Substitutions in a nanobody designed against a Paracoccaceae restriction endonuclease

The target is a restriction endonuclease from Paracoccaceae, possibly a single domain of it.

Target sequence: MAQQIAVWGIHMGEHVAARPIELGYVAIGWPELGDLGQYPDREALKTALACTYPDKKPGALPVDAGTLFRFCREIRPGDIVIYPSKHDRMVNIGRLRGDYAHVPGDPDEYRNQRHVAWLGRFPRSNFSQSALNEIGSFITLFAVREHAAEFLDKVGLAVPQQPEAAPPFRKFPNSGRGQFRWPAPCAFSPMSFSR

Starting nanobody, numbered sequentially along the chain: QVQLVESGGGLVQPGGSLRLSCVDSRSISGVYTANWYRQAPGKERELVAALFIAGTTYYADSVKGRFTISRDNAKNTVYLQMRDLKPEDTAVYYCNLEGEDVRGDDPWGQGTQVTVSS

The predicted pose of the binder on its target:
Amino acid sequence: MAQQIAVWGIHMGEHVAARPIELGYVAIGWPELGDLGQYPDREALKTALACTYPDKKPGALPVDAGTLFRFCREIRPGDIVIYPSKHDRMVNIGRLRGDYAHVPGDPDEYRNQRHVAWLGRFPRSNFSQSALNEIGSFITLFAVREHAAEFLDKVGLAVPQQPEAAPPFRKFPNSGRGQFRWPAPCAFSPMSFSR
Amino acid sequence: QVQLVESGGGLVQPGGSLRLSCVDSRSISGVYTANWYRQAPGKERELVAALFIAGTTYYADSVKGRFTISRDNAKNTVYLQMRDLKPEDTAVYYCNLEGEDVRGDDPWGQGTQVTVSS
Repeated sequence: MAQQIAVWGIHMGEHVAARPIELGYVAIGWPELGDLGQYPDREALKTALACTYPDKKPGALPVDAGTLFRFCREIRPGDIVIYPSKHDRMVNIGRLRGDYAHVPGDPDEYRNQRHVAWLGRFPRSNFSQSALNEIGSFITLFAVREHAAEFLDKVGLAVPQQPEAAPPFRKFPNSGRGQFRWPAPCAFSPMSFSR
Repeated sequence: QVQLVESGGGLVQPGGSLRLSCVDSRSISGVYTANWYRQAPGKERELVAALFIAGTTYYADSVKGRFTISRDNAKNTVYLQMRDLKPEDTAVYYCNLEGEDVRGDDPWGQGTQVTVSS
């Protein structure tokens, strides 16, 4: 039973310093959305984003919803993450452990987290410029495909197997409780001011 | 069931050296990240050093150049060589292991006390 393992790139703000390495996590922003597990799909995420961040440009909503959905729903335990850390200019490579976690009260306002077992840290000079360009994406969370082999080789792993005939996709069943409802235009935290 | 046992602490003068040891009785043959943490009284536990699966390392800024993490696979032992010790290095030191077959969520051991005092 071969498990498909994806490789992801992620960016975090420089202000986190070494905490992701020291505490074993990667994170995304949007703290005012609360626990992302409450949103069943991208459309719910887009609606919540529009309600919670009314000053956001409409064109950014699909991109942000995609980032949130990938982080909360598409990343799986065992996937690999490539984190280029800004404060020390290192390339950190780790294995994701467990499911999405909501961490209220995080001092960096990075409340949306995934646990990471870090496998290695490398100077940028250890990688080809084309690999560095791929992980230099301006998108917060993205698939690493073209240079995945180069990154995985640094930590003694093989390239993820390409899907040929995908096994049946399994989602965690949502409980019947908490089905999303739309009784009012902005049902999520309508009075919350976000920055 | 013995998990991780830290040893090698003690009382040392500033500028002195100690080598801490961490023995895992589980005889895990494999690839894992080894970590050393420390906790001073009234402070939170902090990561001091890591030897990652890939063989690269991490050191907290406060100990860079003074501490060296290493591993002897034949003895299933991880070491923390501490040199040029300072009073601020006073703490209880803990190790843990993290990897595919080794969970980093094991309970903390008792640790080993390091006291740097003139």

All structures and binding outcomes here are computed predictions, and none has been tested experimentally.

The first variant changes threonine 56 to arginine in CDR2 and glutamate 98 to glutamine in CDR3. Thr56 hydrogen-bonds to the backbone of target Arg121 and lies against target Phe122, while Glu98 rests on target Ala117. The pair is predicted to impair binding severely, and the starting design remains the baseline. No reliable binding mode emerges. An arginine beside target Arg121 may be repelled, but the two effects cannot be separated.

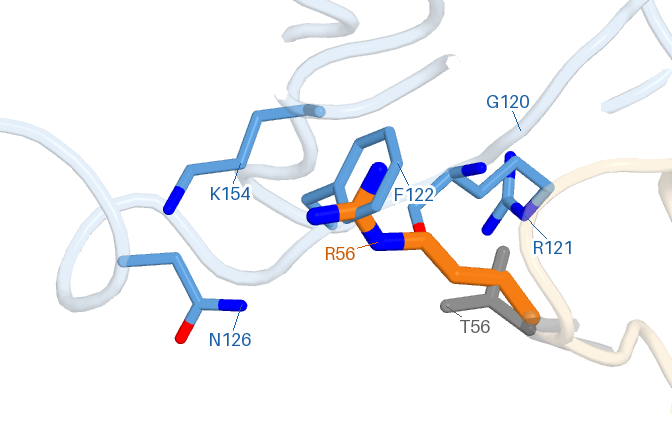
Threonine 56 to arginine, overlaid on the baseline pose near target Arg121 and Phe122, with the old side chain gray, the new one orange and target residues blue. The close-ups each come from a single predicted structure, whose polar contacts are dashed; the discussion ignores those that don't recur across predictions.

The next substitution is tyrosine 32 to aspartate, at a CDR1 position with no stable target contact. The variant is a poorer predicted binder and is dropped. Asp32 forms a salt bridge with target Arg95 and touches target Leu119. Binder Glu100 already pairs with that arginine in the baseline, so the two carboxylates may compete.

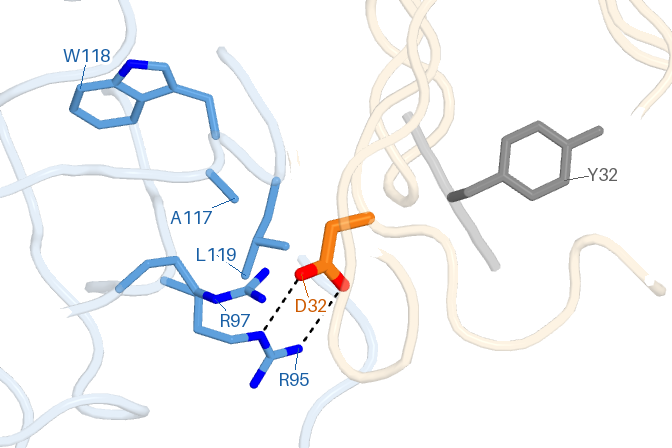
Tyrosine 32 to aspartate, with target Arg95, Arg97 and Leu119.

Threonine 33 to glutamine alters a CDR1 residue that hydrogen-bonds to the backbone of target Trp118. This variant underperforms in silico and is not kept. Gln33 only grazes Trp118, and although binder Tyr32 now meets target Leu119, the lost hydrogen bond probably matters more.

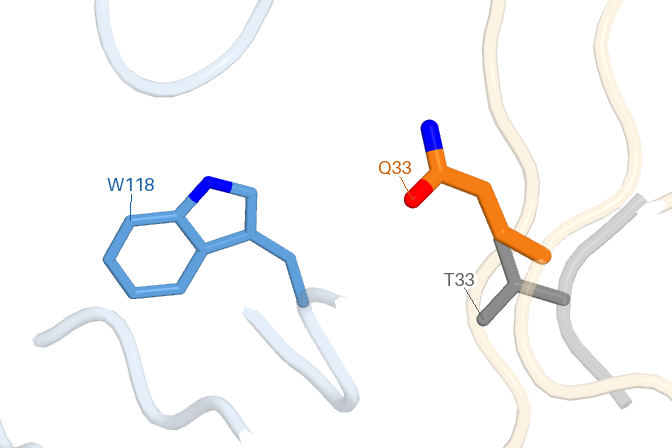
Threonine 33 to glutamine, with target Trp118.

Threonine 33 to asparagine places a shorter amide at the same contact with the target Trp118 backbone. Predicted binding is essentially unchanged, and threonine stays. Asn33 preserves the hydrogen bond, which suggests that another small polar side chain can serve equally well.

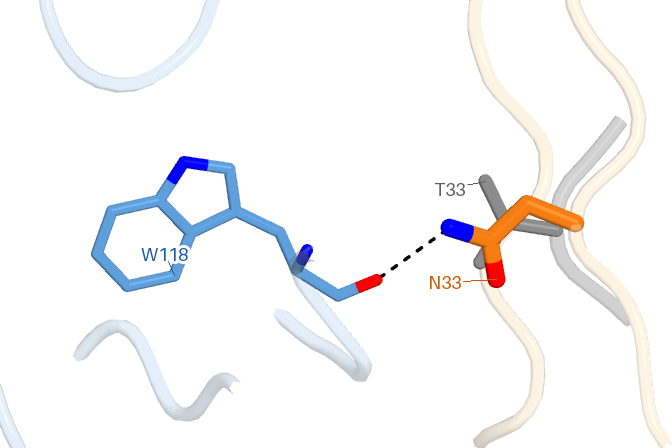
Threonine 33 to asparagine, with target Trp118.

In CDR2, isoleucine 53 to asparagine replaces a residue that lies against target Leu119 and shares a main-chain hydrogen bond with it. The substitution is predicted to impair binding and is discarded. Asn53 keeps that bond and adds one to the backbone of target Val155, while CDR3 picks up contacts with target Pro77, Gly78 and Arg97. These gains apparently do not offset the loss of nonpolar packing on Leu119.

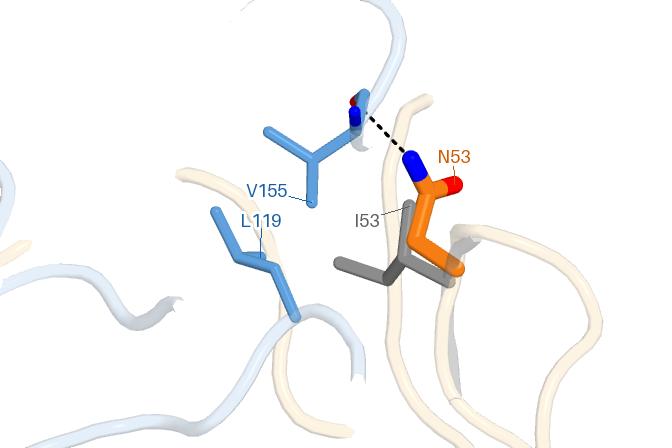
Isoleucine 53 to asparagine, with target Leu119 and Val155.

Two CDR3 substitutions follow together, glutamate 100 to aspartate and valine 102 to proline. Glu100 forms a salt bridge with target Arg95, and Val102 only brushes target Arg97. The variant outperforms the starting design in silico and becomes the baseline. Asp100 hardly reaches Arg95, but Pro102 sits against target Pro77 and Gly78 and makes a main-chain hydrogen bond with target Gly98. Target Arg97 gains hydrogen bonds from the backbones of binder Asp101 and Gly104 and a salt bridge with binder Asp106. The loop seems to settle more fully onto the target, though neither substitution can be credited alone.

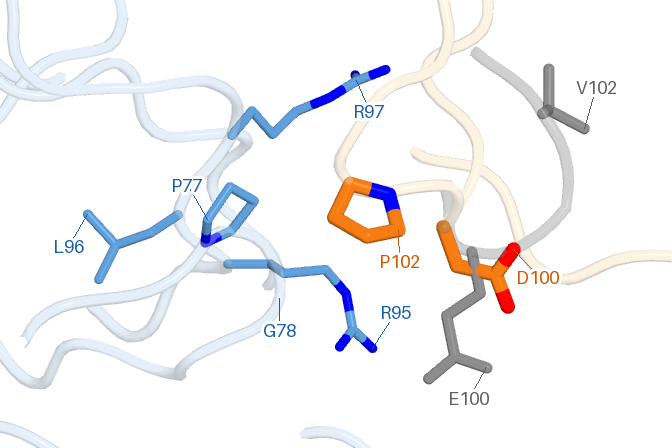
Glutamate 100 to aspartate and valine 102 to proline, with the old binder overlaid on the new pose near target Pro77, Gly78, Arg95 and Arg97.

Threonine 33 to leucine puts a hydrocarbon side chain where the binder hydrogen-bonds to the target Trp118 backbone. The result is a much poorer predicted binder, and the baseline stands. The complex has no dependable pose, plausibly because leucine adds bulk against a polar backbone group with which its side chain cannot bond.

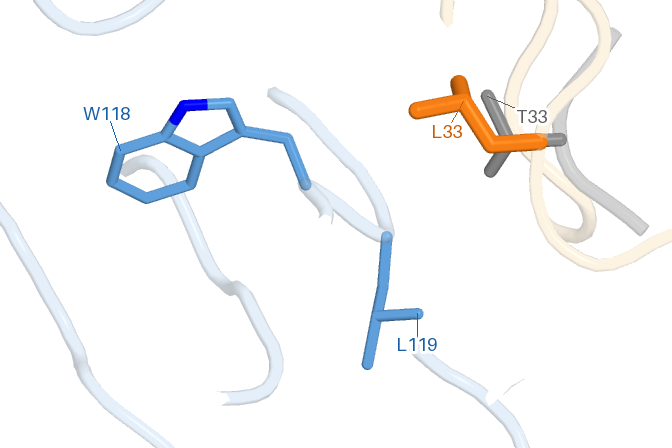
Threonine 33 to leucine, overlaid on the baseline pose near target Trp118 and Leu119.

The next variant combines aspartate 101 to tyrosine with glycine 104 to arginine. Both original CDR3 residues hydrogen-bond to target Arg97 through their backbones. It underperforms by a wide margin in silico and is rejected. Tyr101 lies against target Arg95 and Arg97, and Arg104 finds no lasting partner. Binder Thr33, Ile53 and Pro102 also lose contacts. Added bulk and a more positive charge may both disturb the loop beside these arginines, but their shares are unknown.

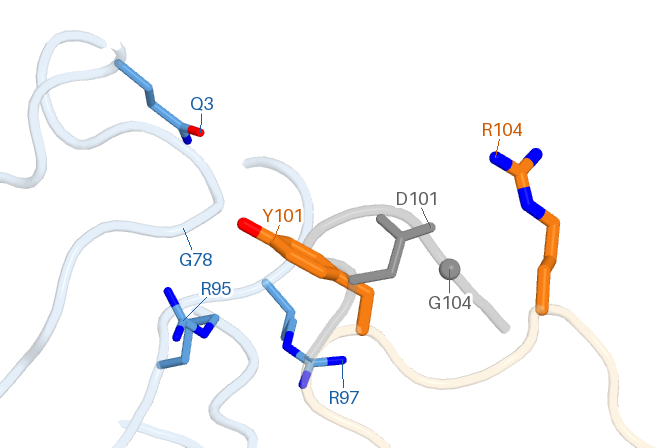
Aspartate 101 to tyrosine and glycine 104 to arginine, with target Gly78, Arg95 and Arg97.

Glutamate 98 to isoleucine changes a residue that, in this baseline, only lightly touches target Arg97 and Ala117. It is predicted to impair binding greatly, so glutamate is retained. Ile98 packs against Ala117, but binder Ala54 loses its hold on target Leu119 and Val155, and binder Pro102 leaves target Pro77. A branched, uncharged residue here may shift how the neighbouring loops sit.

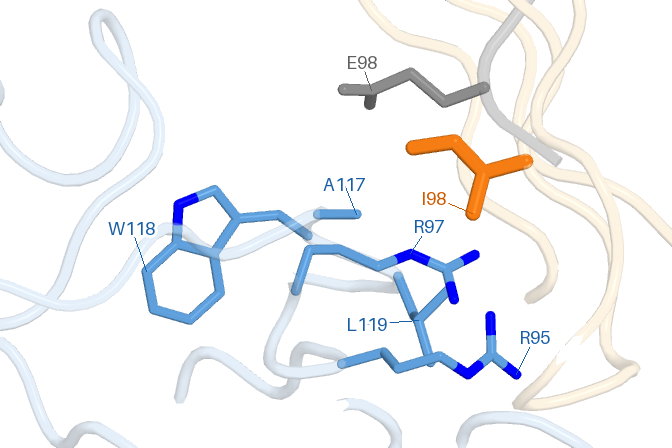
Glutamate 98 to isoleucine, with target Arg95, Arg97 and Ala117.

Proline 102 to leucine replaces the residue that contacts target Pro77, Gly78 and Gly98. The variant performs about as well as the baseline in silico, and proline stays. Leu102 rests on target Arg97 instead, while binder Thr33, Ile53 and Gly104 lose contacts. The contacts do not explain the even result, but proline is evidently not essential.

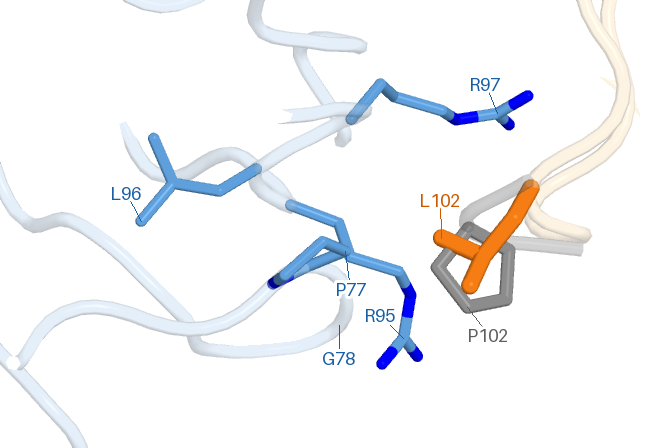
Proline 102 to leucine, with target Pro77, Gly78 and Arg97.

Arginine 103 to leucine alters a CDR3 residue that lies on target Pro77 and forms a salt bridge with target Asp99. Predicted binding is far poorer, and the substitution is not carried forward. The nanobody adopts a different pose, with Leu103 against target Gly29, Pro31, Glu109 and Tyr110. The charge pair probably helps fix where the loop lands.

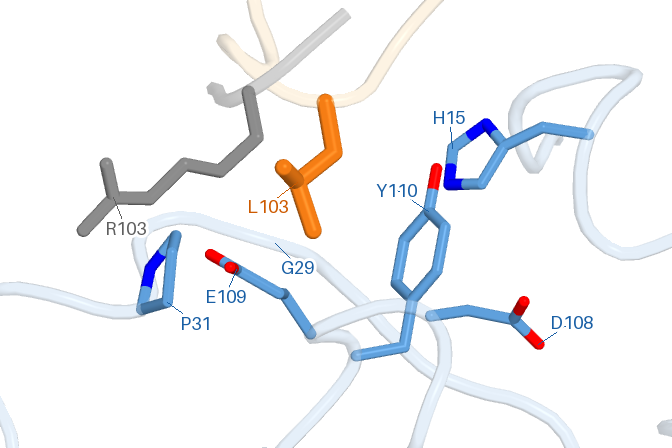
Arginine 103 to leucine, with the old binder overlaid on the new pose near target Gly29, Pro31, Glu109 and Tyr110.

Aspartate 105 to glutamine changes a CDR3 position without a persistent target contact. It has no clear effect on predicted binding, and the baseline is unchanged. Gln105 just skims target Arg97, consistent with a peripheral role.

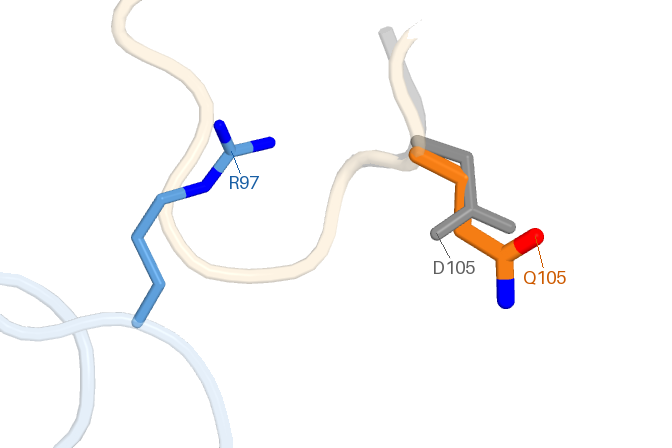
Aspartate 105 to glutamine, with target Arg97.

Tyrosine 32 to aspartate is now applied to the baseline carrying Asp100 and Pro102, where Tyr32 still has no stable target contact. It is predicted to improve binding and joins the baseline. Asp32 again pairs with target Arg95 and touches target Leu119. In addition, binder Glu98 hydrogen-bonds to target His115, and the backbone of binder Gly99 to target Arg97. The reversal may arise because the shorter side chain at binder position 100 leaves Arg95 free for a new partner.

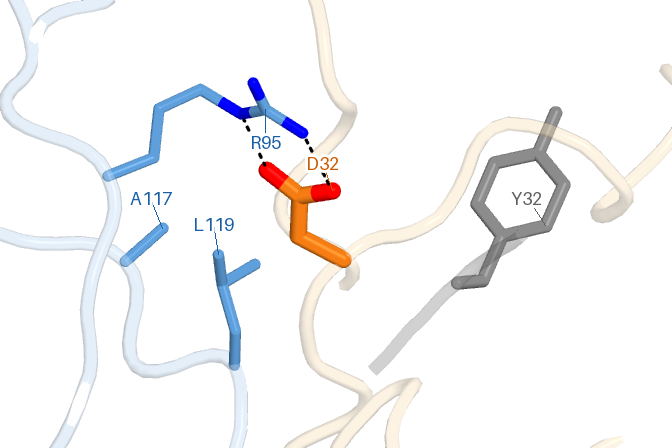
Tyrosine 32 to aspartate, with target Arg95, Ala117 and Leu119.

Glutamate 98 to aspartate shortens the side chain that now bonds to target His115 and rests on target Ala117. The variant is a far poorer predicted binder and is set aside. Asp98 gives up both contacts and bonds to target Arg97 through its backbone. CDR3 rearranges: Asp101 moves to target His115, Pro102 moves from target Pro77 to Leu23, and Gly99 and Asp101 lose their bonds to Arg97, which gains a salt bridge with binder Asp32. Charge alone appears insufficient here without glutamate's reach.

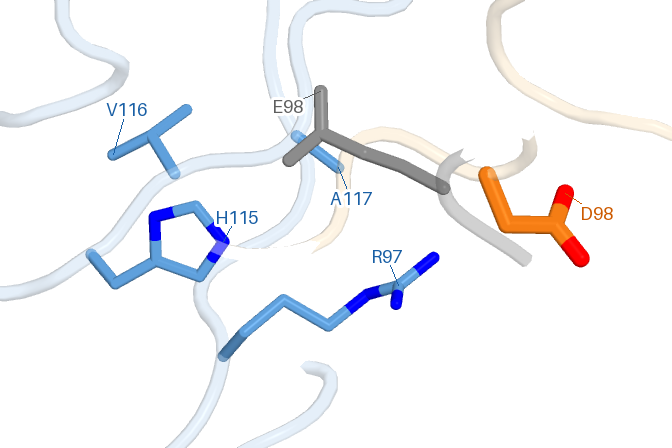
Glutamate 98 to aspartate, with target Arg97, His115 and Ala117.

Tyrosine 58 to lysine replaces a CDR2 ring that packs against target Ala18, Ile21, Glu22 and Arg121 and hydrogen-bonds to Glu22. The substitution is predicted to impair binding sharply and is not adopted. No well-defined complex results. Lysine could in principle pair with Glu22, but it probably cannot replace the ring's broad packing, and it brings positive charge near Arg121.

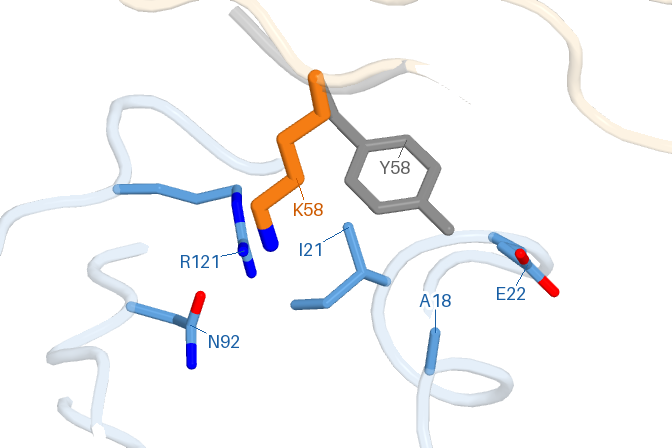
Tyrosine 58 to lysine, overlaid on the baseline pose near target Ala18, Ile21, Glu22 and Arg121.

Another variant pairs tyrosine 58 to arginine with arginine 103 to asparagine. Tyr58 spans the target's Ala18 to Glu22 helical patch and Arg121, while Arg103 contacts target Pro77 and Asp99. It underperforms heavily in silico, leaving the baseline in place. Again the pose is unresolved. Other substitutions at each position fare badly alone, so either or both could be responsible.

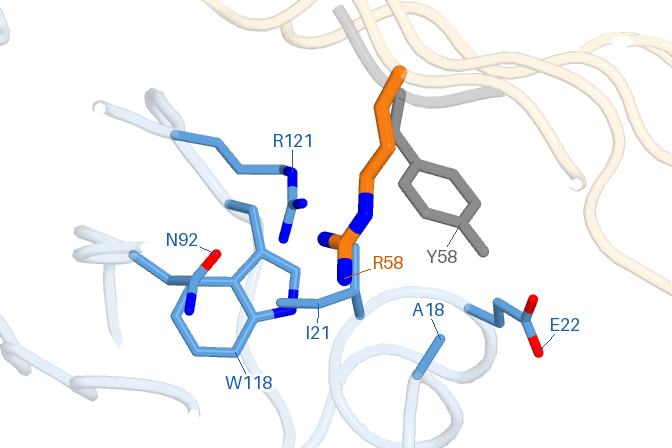
Tyrosine 58 to arginine, overlaid on the baseline pose near target Ala18, Ile21, Glu22 and Arg121.

Threonine 33 to glutamine is applied with Asp32, Asp100 and Pro102 present, and with Thr33 bonded to the target Trp118 backbone. The variant is a better predicted binder and becomes the baseline. Unlike in the starting background, Gln33 keeps the hydrogen bond and also packs against Trp118. The intervening substitutions, perhaps especially the adjacent Asp32, may position the longer side chain to do both.

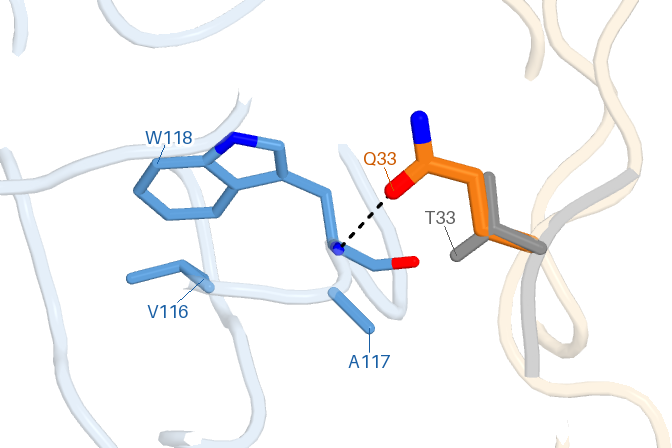
Threonine 33 to glutamine, with target Val116, Ala117 and Trp118.

This last baseline is the best design overall. It carries Asp32, Gln33, Asp100 and Pro102, has a confidently modelled interface, and is a far better predicted binder than the starting nanobody.

Final sequence: QVQLVESGGGLVQPGGSLRLSCVDSRSISGVDQANWYRQAPGKERELVAALFIAGTTYYADSVKGRFTISRDNAKNTVYLQMRDLKPEDTAVYYCNLEGDDPRGDDPWGQGTQVTVSS

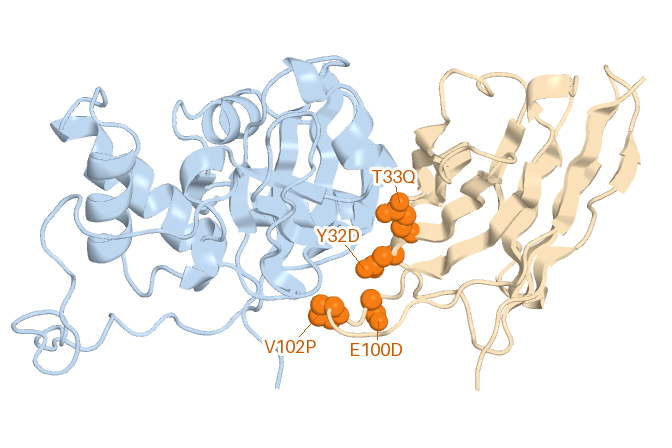
The final complex, with the target pale blue, the binder pale orange and side chains that differ from the start as orange spheres.

The predictions favor a binder whose CDR2 covers the target strand from Trp118 to Phe122. Binder Phe52, Ala54 and Thr56 lie along it, a nonpolar residue at 53 suits target Leu119, and tyrosine at 58 joins the strand to the helix bearing target Glu22. In CDR1, position 33 needs a polar side chain that can bond to the target Trp118 backbone, and aspartate at 32 suits target Arg95, apparently once binder position 100 has released it. In CDR3, they favor glutamate at 98 for target His115, arginine at 103 for target Asp99, and a loop that meets target Arg97 with backbone hydrogen bonds and Asp106. Binder positions 102 and 105 tolerate some change.

The predictions disfavor leucine at binder positions 33 or 103, asparagine at 53, isoleucine or aspartate at 98, and a basic residue at 58. Arginine at 56 and bulky residues at 101 and 104 are also suspect, though they appear only in combinations. Background matters as well, since Asp32 and Gln33 each impair predicted binding in the starting design and improve it after other residues have changed.